Researcher: The target is the ATP-binding protein of an alkanesulfonates ABC transporter from Marinobacterium, at a site made mostly of helices and loops.

Target sequence: MLELRLESKSFSRPVLGPLELRIEPGQRLALVGPSGCGKTTLLNIVAGLDTDFRGERIQTRESLCIAYMFQEPRLLPWRTVAQNLQLVGVATDEIEARLEEVGLDGIAALYPRQLSLGMARRVALARALAIKPDLLLLDEPLVSLDPETALKMRQLVKSLLDQRPWISLLLVSHDPEDARQLADECIYLTDQKVGVLLPSEEKTASAG

Starting nanobody, our first lead: EVQLVESGGGLVQAGGSLRLSCVASGITIENDAMAWYRQPPGNERDWVATIYDDRTFYADSVKGRFTVSRDNAKNTLYLQMNSLEPEDTATYYCWDGDRNIWGQGTLVTVSS

A model of the two together, with the target as the first chain:
């Protein structure tokens, strides 16, 4: 469905070196590496948000709907939870079902500033799924959550994706447990100044 | 009083065809993400096909044999099943993914 043949990406300095990434329909990939190795930059290129790179980004489908859940939830702060969902086409009579599906109740009238980080991410996940994506991009969805909250969120993400096997996933995480539970295959970036793919010795260890 | 009601199941010989219907009441499904699942006897529920507006998705096991569609005037989702095999024996369920509503299911038995 999507192939990236990246030669290089630089801002003021090189960030990513040569790599190839291929996402097939229904495939669940995890991209693991330390902070600052270019994981978010790679997601932005895959999402089509960053076109300033050397290489090729190739879609094999004319229509590809990508939902991108950023590390920061990026909910519109002047809109309620309900309004944030309505902006992506959720009908008023569907709001509570969408929130219930992500383990939230009674918060449709709240504003983002009234939510915990875990709650804001669950709303962002509901919004991402509501756009009916072919490909879901998750950027560190569990980072900075306490262990119990992170576990519940990981289980939620797994449950929602298991019910929707046609959706492909690209997950960025620093935690190998996220890859083990949520992805079929794990791809590692180096901890060097310029991100490149490590040899694939660890792929079978990440199979959930 | 929201309901999805499946029908059209039954006994069919291998190589035969069936068309399943899922009629919605209390809601309009025209713009909803709709899917078919099936549960083989003694097994977990498996995804079969999904329709997103005009985009369709199929499990590898049914691709080329099954077709999902909907008729908005009748508020009905369809599954056309051709070239049926004994492995297609299951209870088939309709799912509204935007509302998280399931039908009660219709049994399909494919005899060899």
């Amino acid at each position: 469905m999507l192939e990236l043949r990246l030669e290089s990406k630089s801002f003021s300095r090189p960030v990513l070196g040569p790599l190839e990434l291929r996402i097939e329909p229904g495939q669940r990939l995890a991209l693991v590496g330390p902070s600052g190795c270019g994981k978010t930059t790679l997601l932005n290129i895959v999402a089509g948000l960053d076109t300033d790179f050397r290489g090729e980004r190739i879609q094999t489908r004319e229509s590809l709907c990508i939902a991108y859940m950023f590390q920061e939830p990026r909910l519109l702060p002047w809109r309620t939870v309900a309004q944030n969902l309505q902006l992506v086409g959720v009908a008023t009579d569907e709001i509570e079902a969408r929130l219930e599906e992500v383990g939230l109740d009674g918060i449709a009238a709240l504003y983002p500033r009234q939510l915990s980080l875990g709650m804001a991410r669950r709303v962002a996940l509901a919004r991402a799924l509501a756009i009916k994506p072919d490909l879901l991009l998750l950027d560190e969805p569990l980072v900075s959550l306490d262990p119990e909250t992170a576990l519940k969120m990981r289980q939620l993400v797994k449950s929602l994706l298991d019910q929707r096997p046609w959706i492909s996933l690209l997950l960025v995480s620093h935690d190998p447990e996220d890859a083990r539970q949520l992805a079929d295959e794990c791809i590692y970036l180096t901890d060097q100044k310029v991100g490149v793919l490590l040899p694939s010795e660890e792929k079978t260890a990440s199979a959930g | 009083e929201v309901q999805l009601v499946e029908s059209g199941g039954g006994l069919v010989q291998a190589g035969g065809s069936l068309r399943l219907s899922c009629v919605a009441s209390g809601i309009t499904i025209e713009n909803d993400a709709m899917a078919w699942y099936r549960q083989p006897p003694g097994n977990e529920r498996d995804w079969v096909a999904t329709i997103y507006d005009d985009r369709t998705f199929y499990a590898d096991s049914v691709k080329g044999r099954f077709t999902v569609s909907r008729d908005n005037a009748k508020n009905t989702l369809y599954l056309q099943m051709n070239s049926l095999e004994p492995e297609d024996t299951a209870t088939y369920y309709c799912w509204d993914g935007d509302r998280n509503i399931w039908g009660q299911g219709t049994l399909v038995t494919v005899s060899s």

How do they meet?

Modeller: Every structure and binding outcome here is predicted, and none is measured. The site includes target D93, E94 and R98 on a helix, K132 and D134 in a loop, and the stretch from Q163 to W166. The nanobody meets it with all three binding loops, or CDRs, and some framework. Substitutions are always in the nanobody, and numbering is sequential along each chain, with no antibody scheme.

Researcher: Y52 in CDR2 lies against target K132 and W166, hydrogen-bonding to the latter, while N100 in CDR3 grazes target Q163. How would you classify the effect of Y52→E with N100→K?

Modeller: Predicted binding is greatly decreased, with no reliable pose. Glutamate may be too polar beside the target's tryptophan, but the two effects cannot be separated.

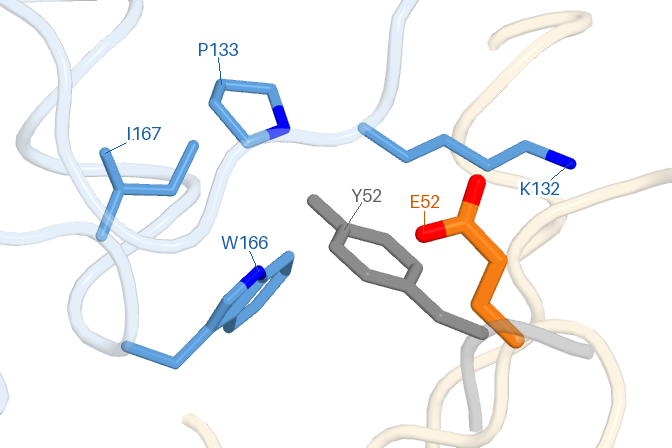
Y52→E overlaid near target K132 and W166, with the old side chain gray, the new one orange and target residues blue. Here and below, any dashes link polar atoms that lie close in one sampled model; the text counts only contacts that most of the models share.

Researcher: F57, also in CDR2, rests on target D134 and W166. How does F57→G with Y52→G look for binding?

Modeller: Very poor; modelled binding deteriorates sharply, and no clear pose emerges. Two glycines probably uncover target W166 and loosen the loop.

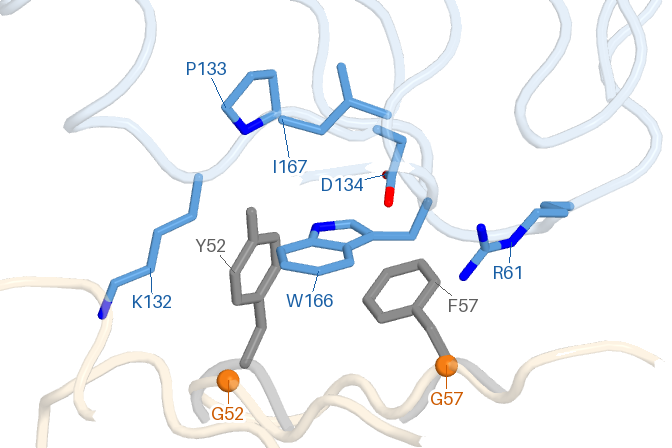
Y52→G and F57→G overlaid near target K132, D134 and W166.

Researcher: D32 in CDR1 sits near the like-charged target E94. Is D32→E likely to strengthen binding?

Modeller: No, it is predicted to weaken it greatly. The longer acid might worsen the repulsion, though there is no dependable pose to confirm that.

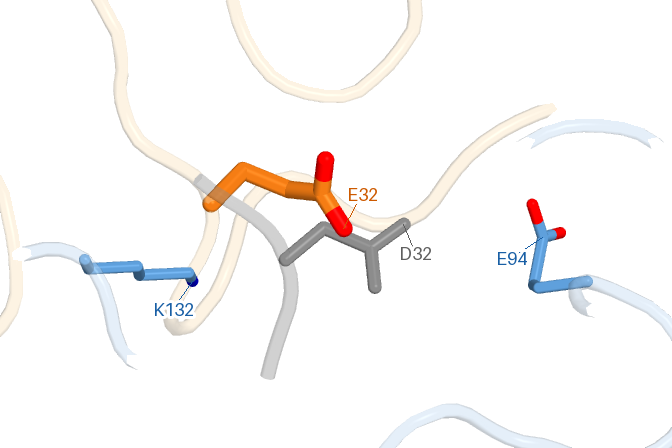
D32→E beside target E94 and K132.

Researcher: R55 in CDR2 forms a salt bridge with target D134 and a hydrogen bond to the backbone of target K132. Is binding stronger or weaker with R55→S?

Modeller: Far weaker in the prediction, with the placement uncertain. Serine is uncharged and presumably too short to bridge those partners.

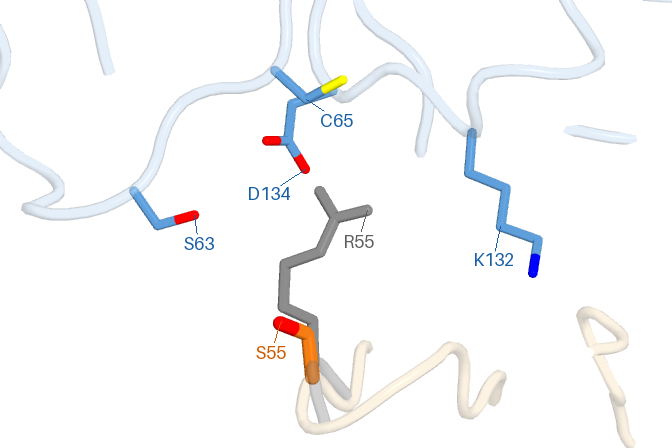
R55→S overlaid near target K132 and D134.

Researcher: E30 in CDR1 has no consistent target contact, and F57 touches target D134 and W166. Classify the effect of E30→L with F57→Y.

Modeller: Predicted binding is increased, and this variant becomes the current lead. Y57 keeps the ring contacts, also leans on target R61, and hydrogen-bonds to target R61 and D134. Nanobody A33 now meets target K132, and R55 settles against target D134. L30 makes no steady contact, so the new hydroxyl is the likelier cause.

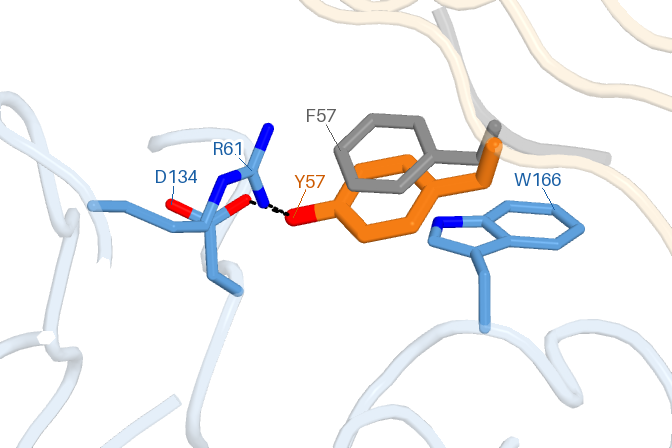
F57→Y among target R61, D134 and W166.

Researcher: In that lead, T56 in CDR2 brushes target R61, and G97 in CDR3 just reaches target R164. How does T56→G with G97→E look?

Modeller: Very poor; expected binding falls steeply, leaving no trustworthy pose. An acid near arginine sounds attractive, but it may not fit where glycine sat, or G56 may slacken CDR2.

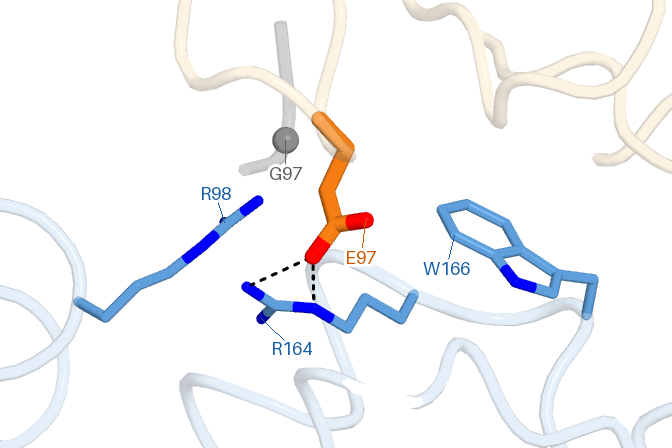
G97→E near target R98, R164 and W166.

Researcher: R55 still holds target D134 and the K132 backbone. Is R55→Q likely to strengthen binding?

Modeller: No, computed binding is much weaker, and the pose is unresolved. Glutamine can donate hydrogen bonds, so the loss suggests that arginine's charge or reach matters.

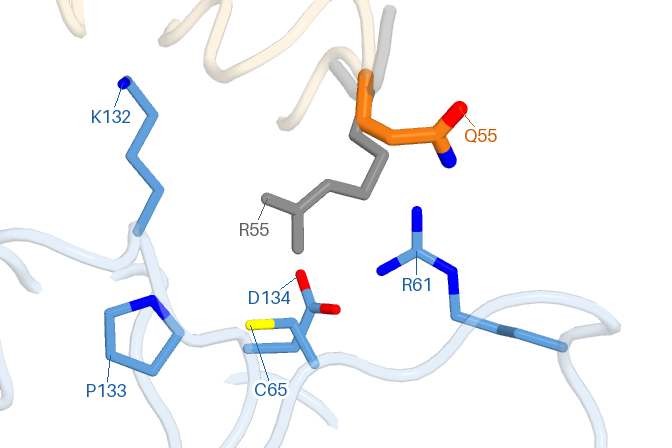
R55→Q overlaid near target K132 and D134.

Researcher: Y52 hydrogen-bonds to target W166, and Y57 to target R61 and D134. Pick the word for Y52→H with Y57→F: stronger or weaker?

Modeller: Weaker, by a large predicted margin. H52 touches only target K132, while F57 rests on target R61 and W166 without hydrogen bonds. Nanobody R55 also loses its bond to the target backbone and its packing against D134. The pair seems to unsettle CDR2 broadly.

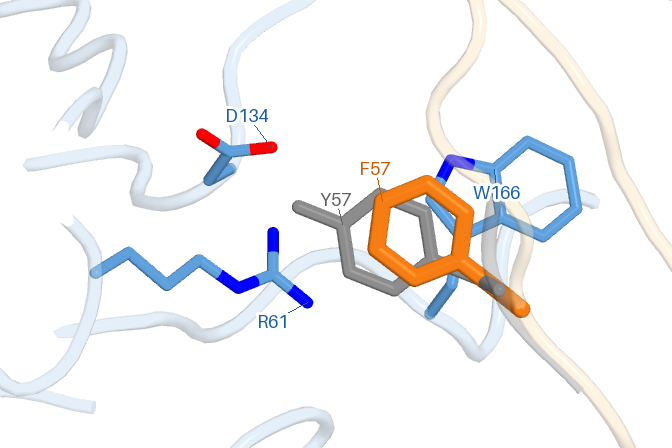
Y57→F beside target R61, D134 and W166.

Researcher: How would you classify R55→I, which replaces the salt-bridge partner of target D134?

Modeller: Modelled binding is greatly decreased, with no convincing pose. Isoleucine offers neither charge nor side-chain hydrogen bonds, and hydrophobic bulk apparently cannot compensate.

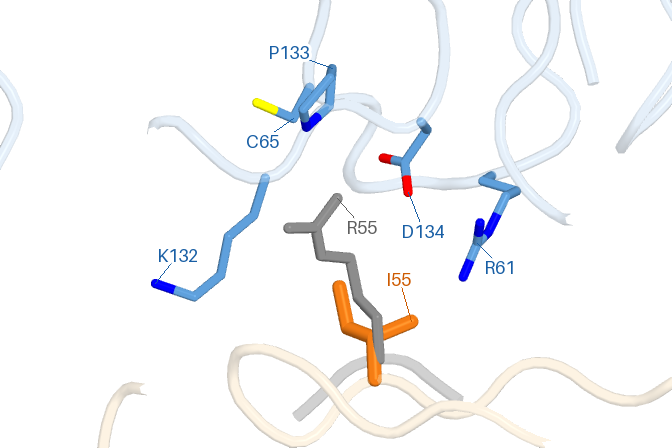
R55→I overlaid near target K132 and D134.

Researcher: A33 in CDR1 touches target K132, whose backbone R55 holds. How does A33→D with R55→S look?

Modeller: Very poor; predicted binding drops sharply, and no pose is secure. Serine at 55 was already damaging alone, so this says little about aspartate beside the target's lysine.

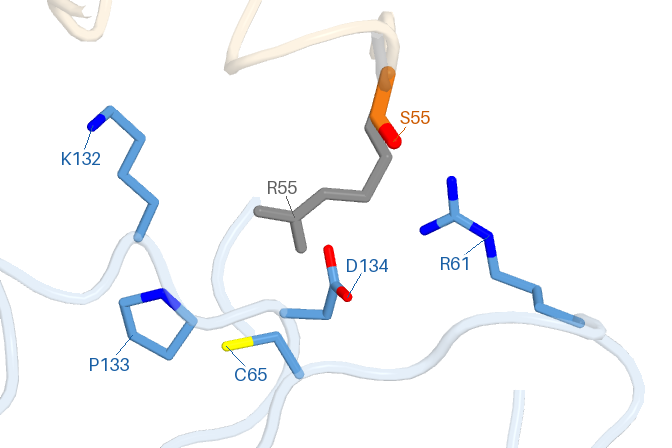
R55→S overlaid near target R61, K132 and D134.

Researcher: Y57 contacts target R61, D134 and W166. Is Y57→F alone likely to strengthen binding?

Modeller: No, it is expected to weaken it. F57 still lies against target D134 and W166, but both hydrogen bonds go, as does nanobody A33's contact with target K132. Since L30 stays, this supports crediting the hydroxyl for the earlier gain.

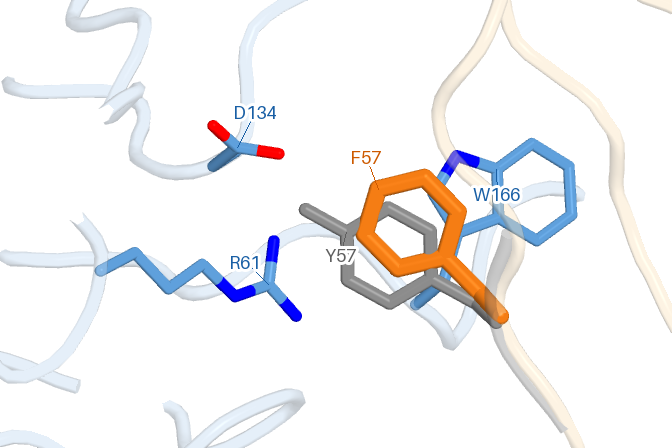
Y57→F with target R61, D134 and W166.

Researcher: Y52 bonds to target W166, and R55 to target K132 and D134. Stronger or weaker with Y52→F and R55→P?

Modeller: Much weaker, as modelled, without a settled pose. Proline removes the charge and may distort CDR2, which could account for the loss whatever phenylalanine does.

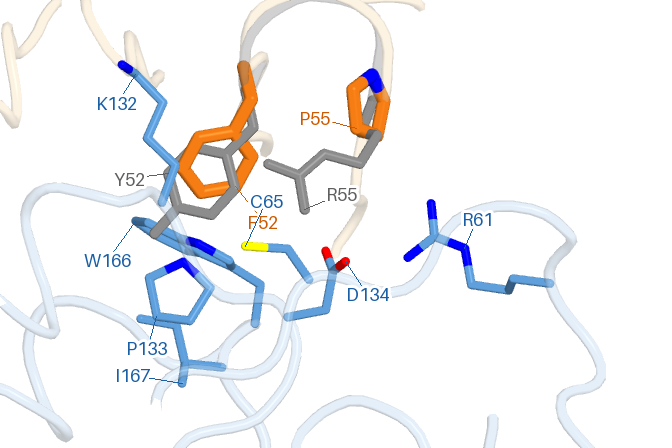
Y52→F and R55→P overlaid near target K132, D134 and W166.

Researcher: Classify Y52→I alone, which removes the ring lying against target K132 and W166.

Modeller: Predicted binding is about unchanged, so the current lead stays. I52 keeps the contact with target K132 but none with W166. Nanobody N31 loses its backbone bond to target K132, and Y57 its packing against target D134. Tyrosine's hydrogen bond thus looks dispensable, perhaps because a nonpolar side chain against lysine's hydrocarbon stem is enough.

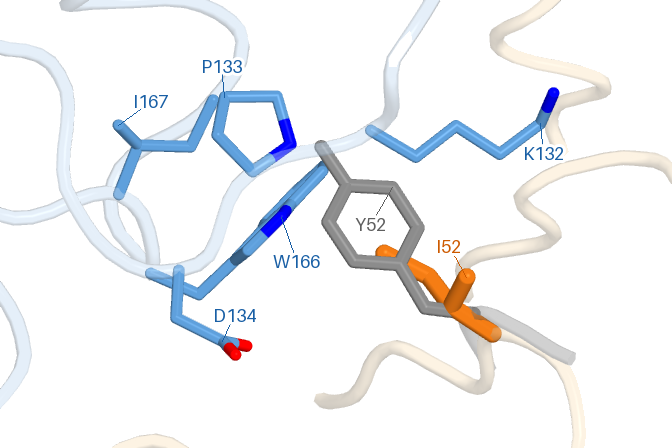
Y52→I near target K132 and W166.

Researcher: In CDR3, W95 lies across target Q163, R164 and W166, and G97 skims R164. How does W95→H with G97→H look?

Modeller: Very poor; computed binding deteriorates greatly, and the placement is unclear. Histidine may cover too little surface at 95, crowd the loop at 97, or both.

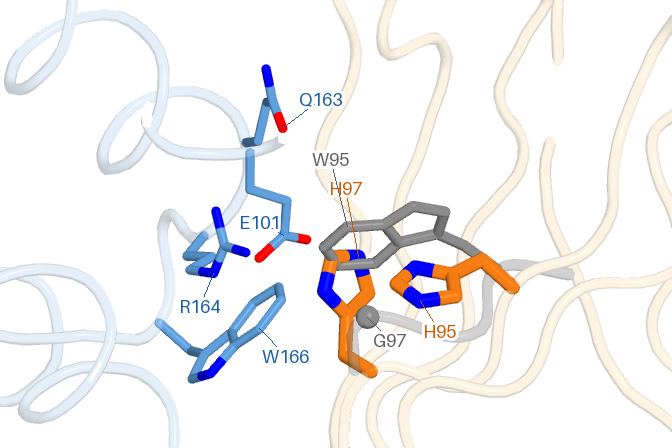
W95→H and G97→H near target Q163, R164 and W166.

Researcher: Y52 and R55 both contact target K132. Is Y52→F with R55→I likely to strengthen binding?

Modeller: No, the prediction is far weaker binding and no reliable pose. R55→I does that alone, so the missing tyrosine hydroxyl need not be to blame.

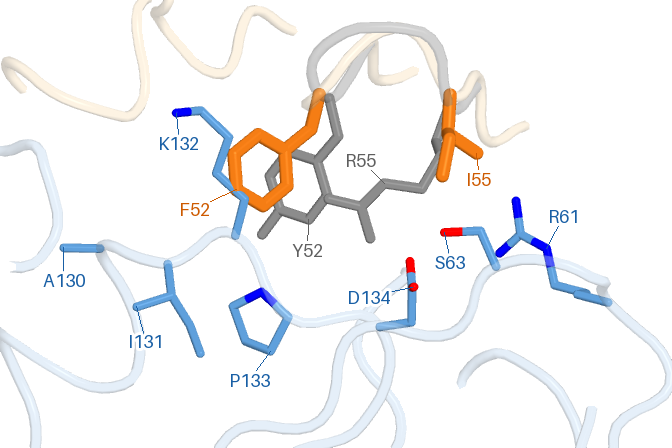
Y52→F and R55→I overlaid near target K132 and D134.

Researcher: In CDR1, L30 has no lasting target contact, and N31 makes a backbone hydrogen bond to target K132. Stronger or weaker with L30→E and N31→G?

Modeller: Neither; predicted binding is about equal, and the pair is not kept. E30 has no steady partner either, and G31 preserves the bond, plausibly because it needs no side chain.

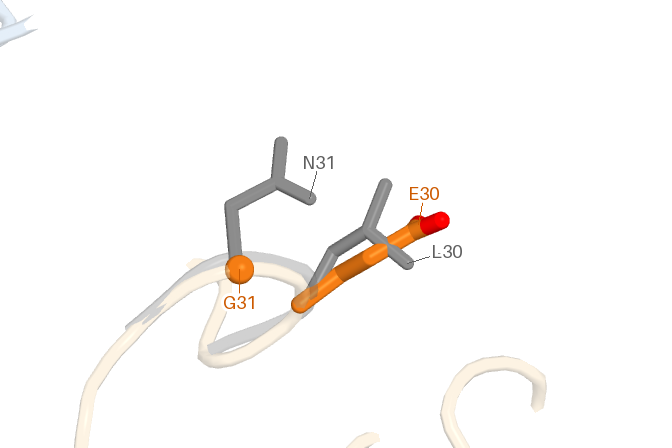
L30→E and N31→G, with no target residue close enough to draw.

Researcher: R99 in CDR3 forms salt bridges with target D93 and E94, while G97 lightly touches target R164. Classify G97→L with R99→Y.

Modeller: Expected binding is greatly decreased, with no firm pose. Tyrosine cannot replace those salt bridges, and leucine may crowd the loop, so either could be responsible.

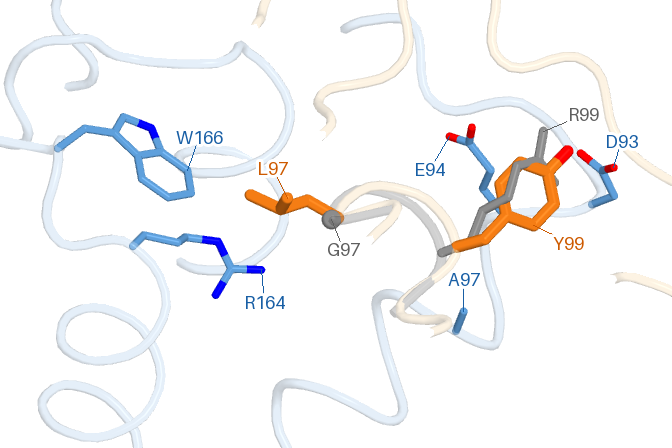
G97→L and R99→Y overlaid near target D93, E94 and R164.

Researcher: How does N31→S look, given the backbone bond from N31 to target K132?

Modeller: Promising: predicted binding improves, and this becomes the current lead. S31 gives up that bond and only grazes target E94. Nanobody D32 now rests on target K132 and escapes the like charge of E94, while nanobody D98 gains packing against E94. Y57 loses its contacts with target R61. Reduced repulsion at D32 may explain the gain, as serine's own contacts do not.

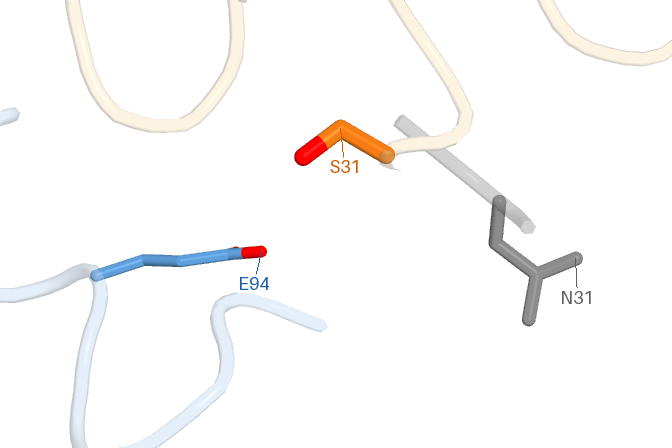
N31→S near target E94, with the earlier nanobody overlaid on the new pose.

Researcher: Which design is best overall?

Modeller: The one carrying E30→L, N31→S and F57→Y. It is predicted to bind far better than the start, with a confidently modelled interface.

Its sequence: EVQLVESGGGLVQAGGSLRLSCVASGITILSDAMAWYRQPPGNERDWVATIYDDRTYYADSVKGRFTVSRDNAKNTLYLQMNSLEPEDTATYYCWDGDRNIWGQGTLVTVSS

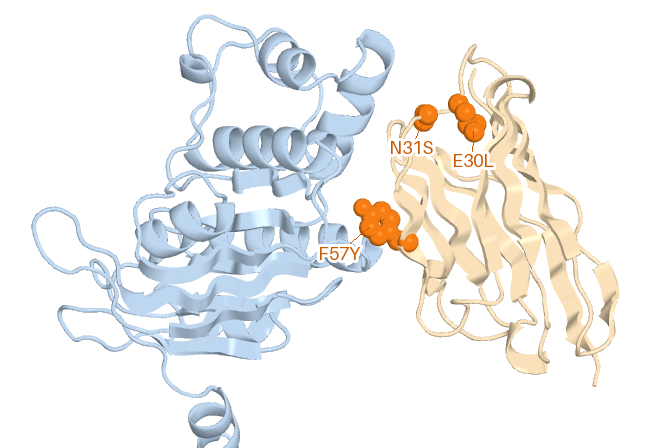
The final complex, with the target pale blue, the nanobody pale orange and the substituted side chains as orange spheres.

Researcher: What does this target want from a binder?

Modeller: The predictions favor a largely aromatic surround for target W166, supplied by nanobody W47, T50, Y52, Y57 and W95, with Y37 bonding to the backbone of target Q163. Position 57 does better with tyrosine than phenylalanine, probably because the hydroxyl reaches target D134. Position 52 accepts tyrosine or isoleucine.

Around that core they favor complementary charges: nanobody R55 for target D134 and the K132 backbone, nanobody R99 for target D93 and E94, and nanobody D98 for target R98 and K132. In CDR1, they favor serine at 31, with the short D32 and A33 against target K132.

The clearest things to avoid are replacing R55 and lengthening D32 to glutamate. Variants that put a side chain at 97, replace W95 or R99, or place glutamate, glycine or histidine at 52 also fare badly in the predictions, though that evidence comes only from paired substitutions.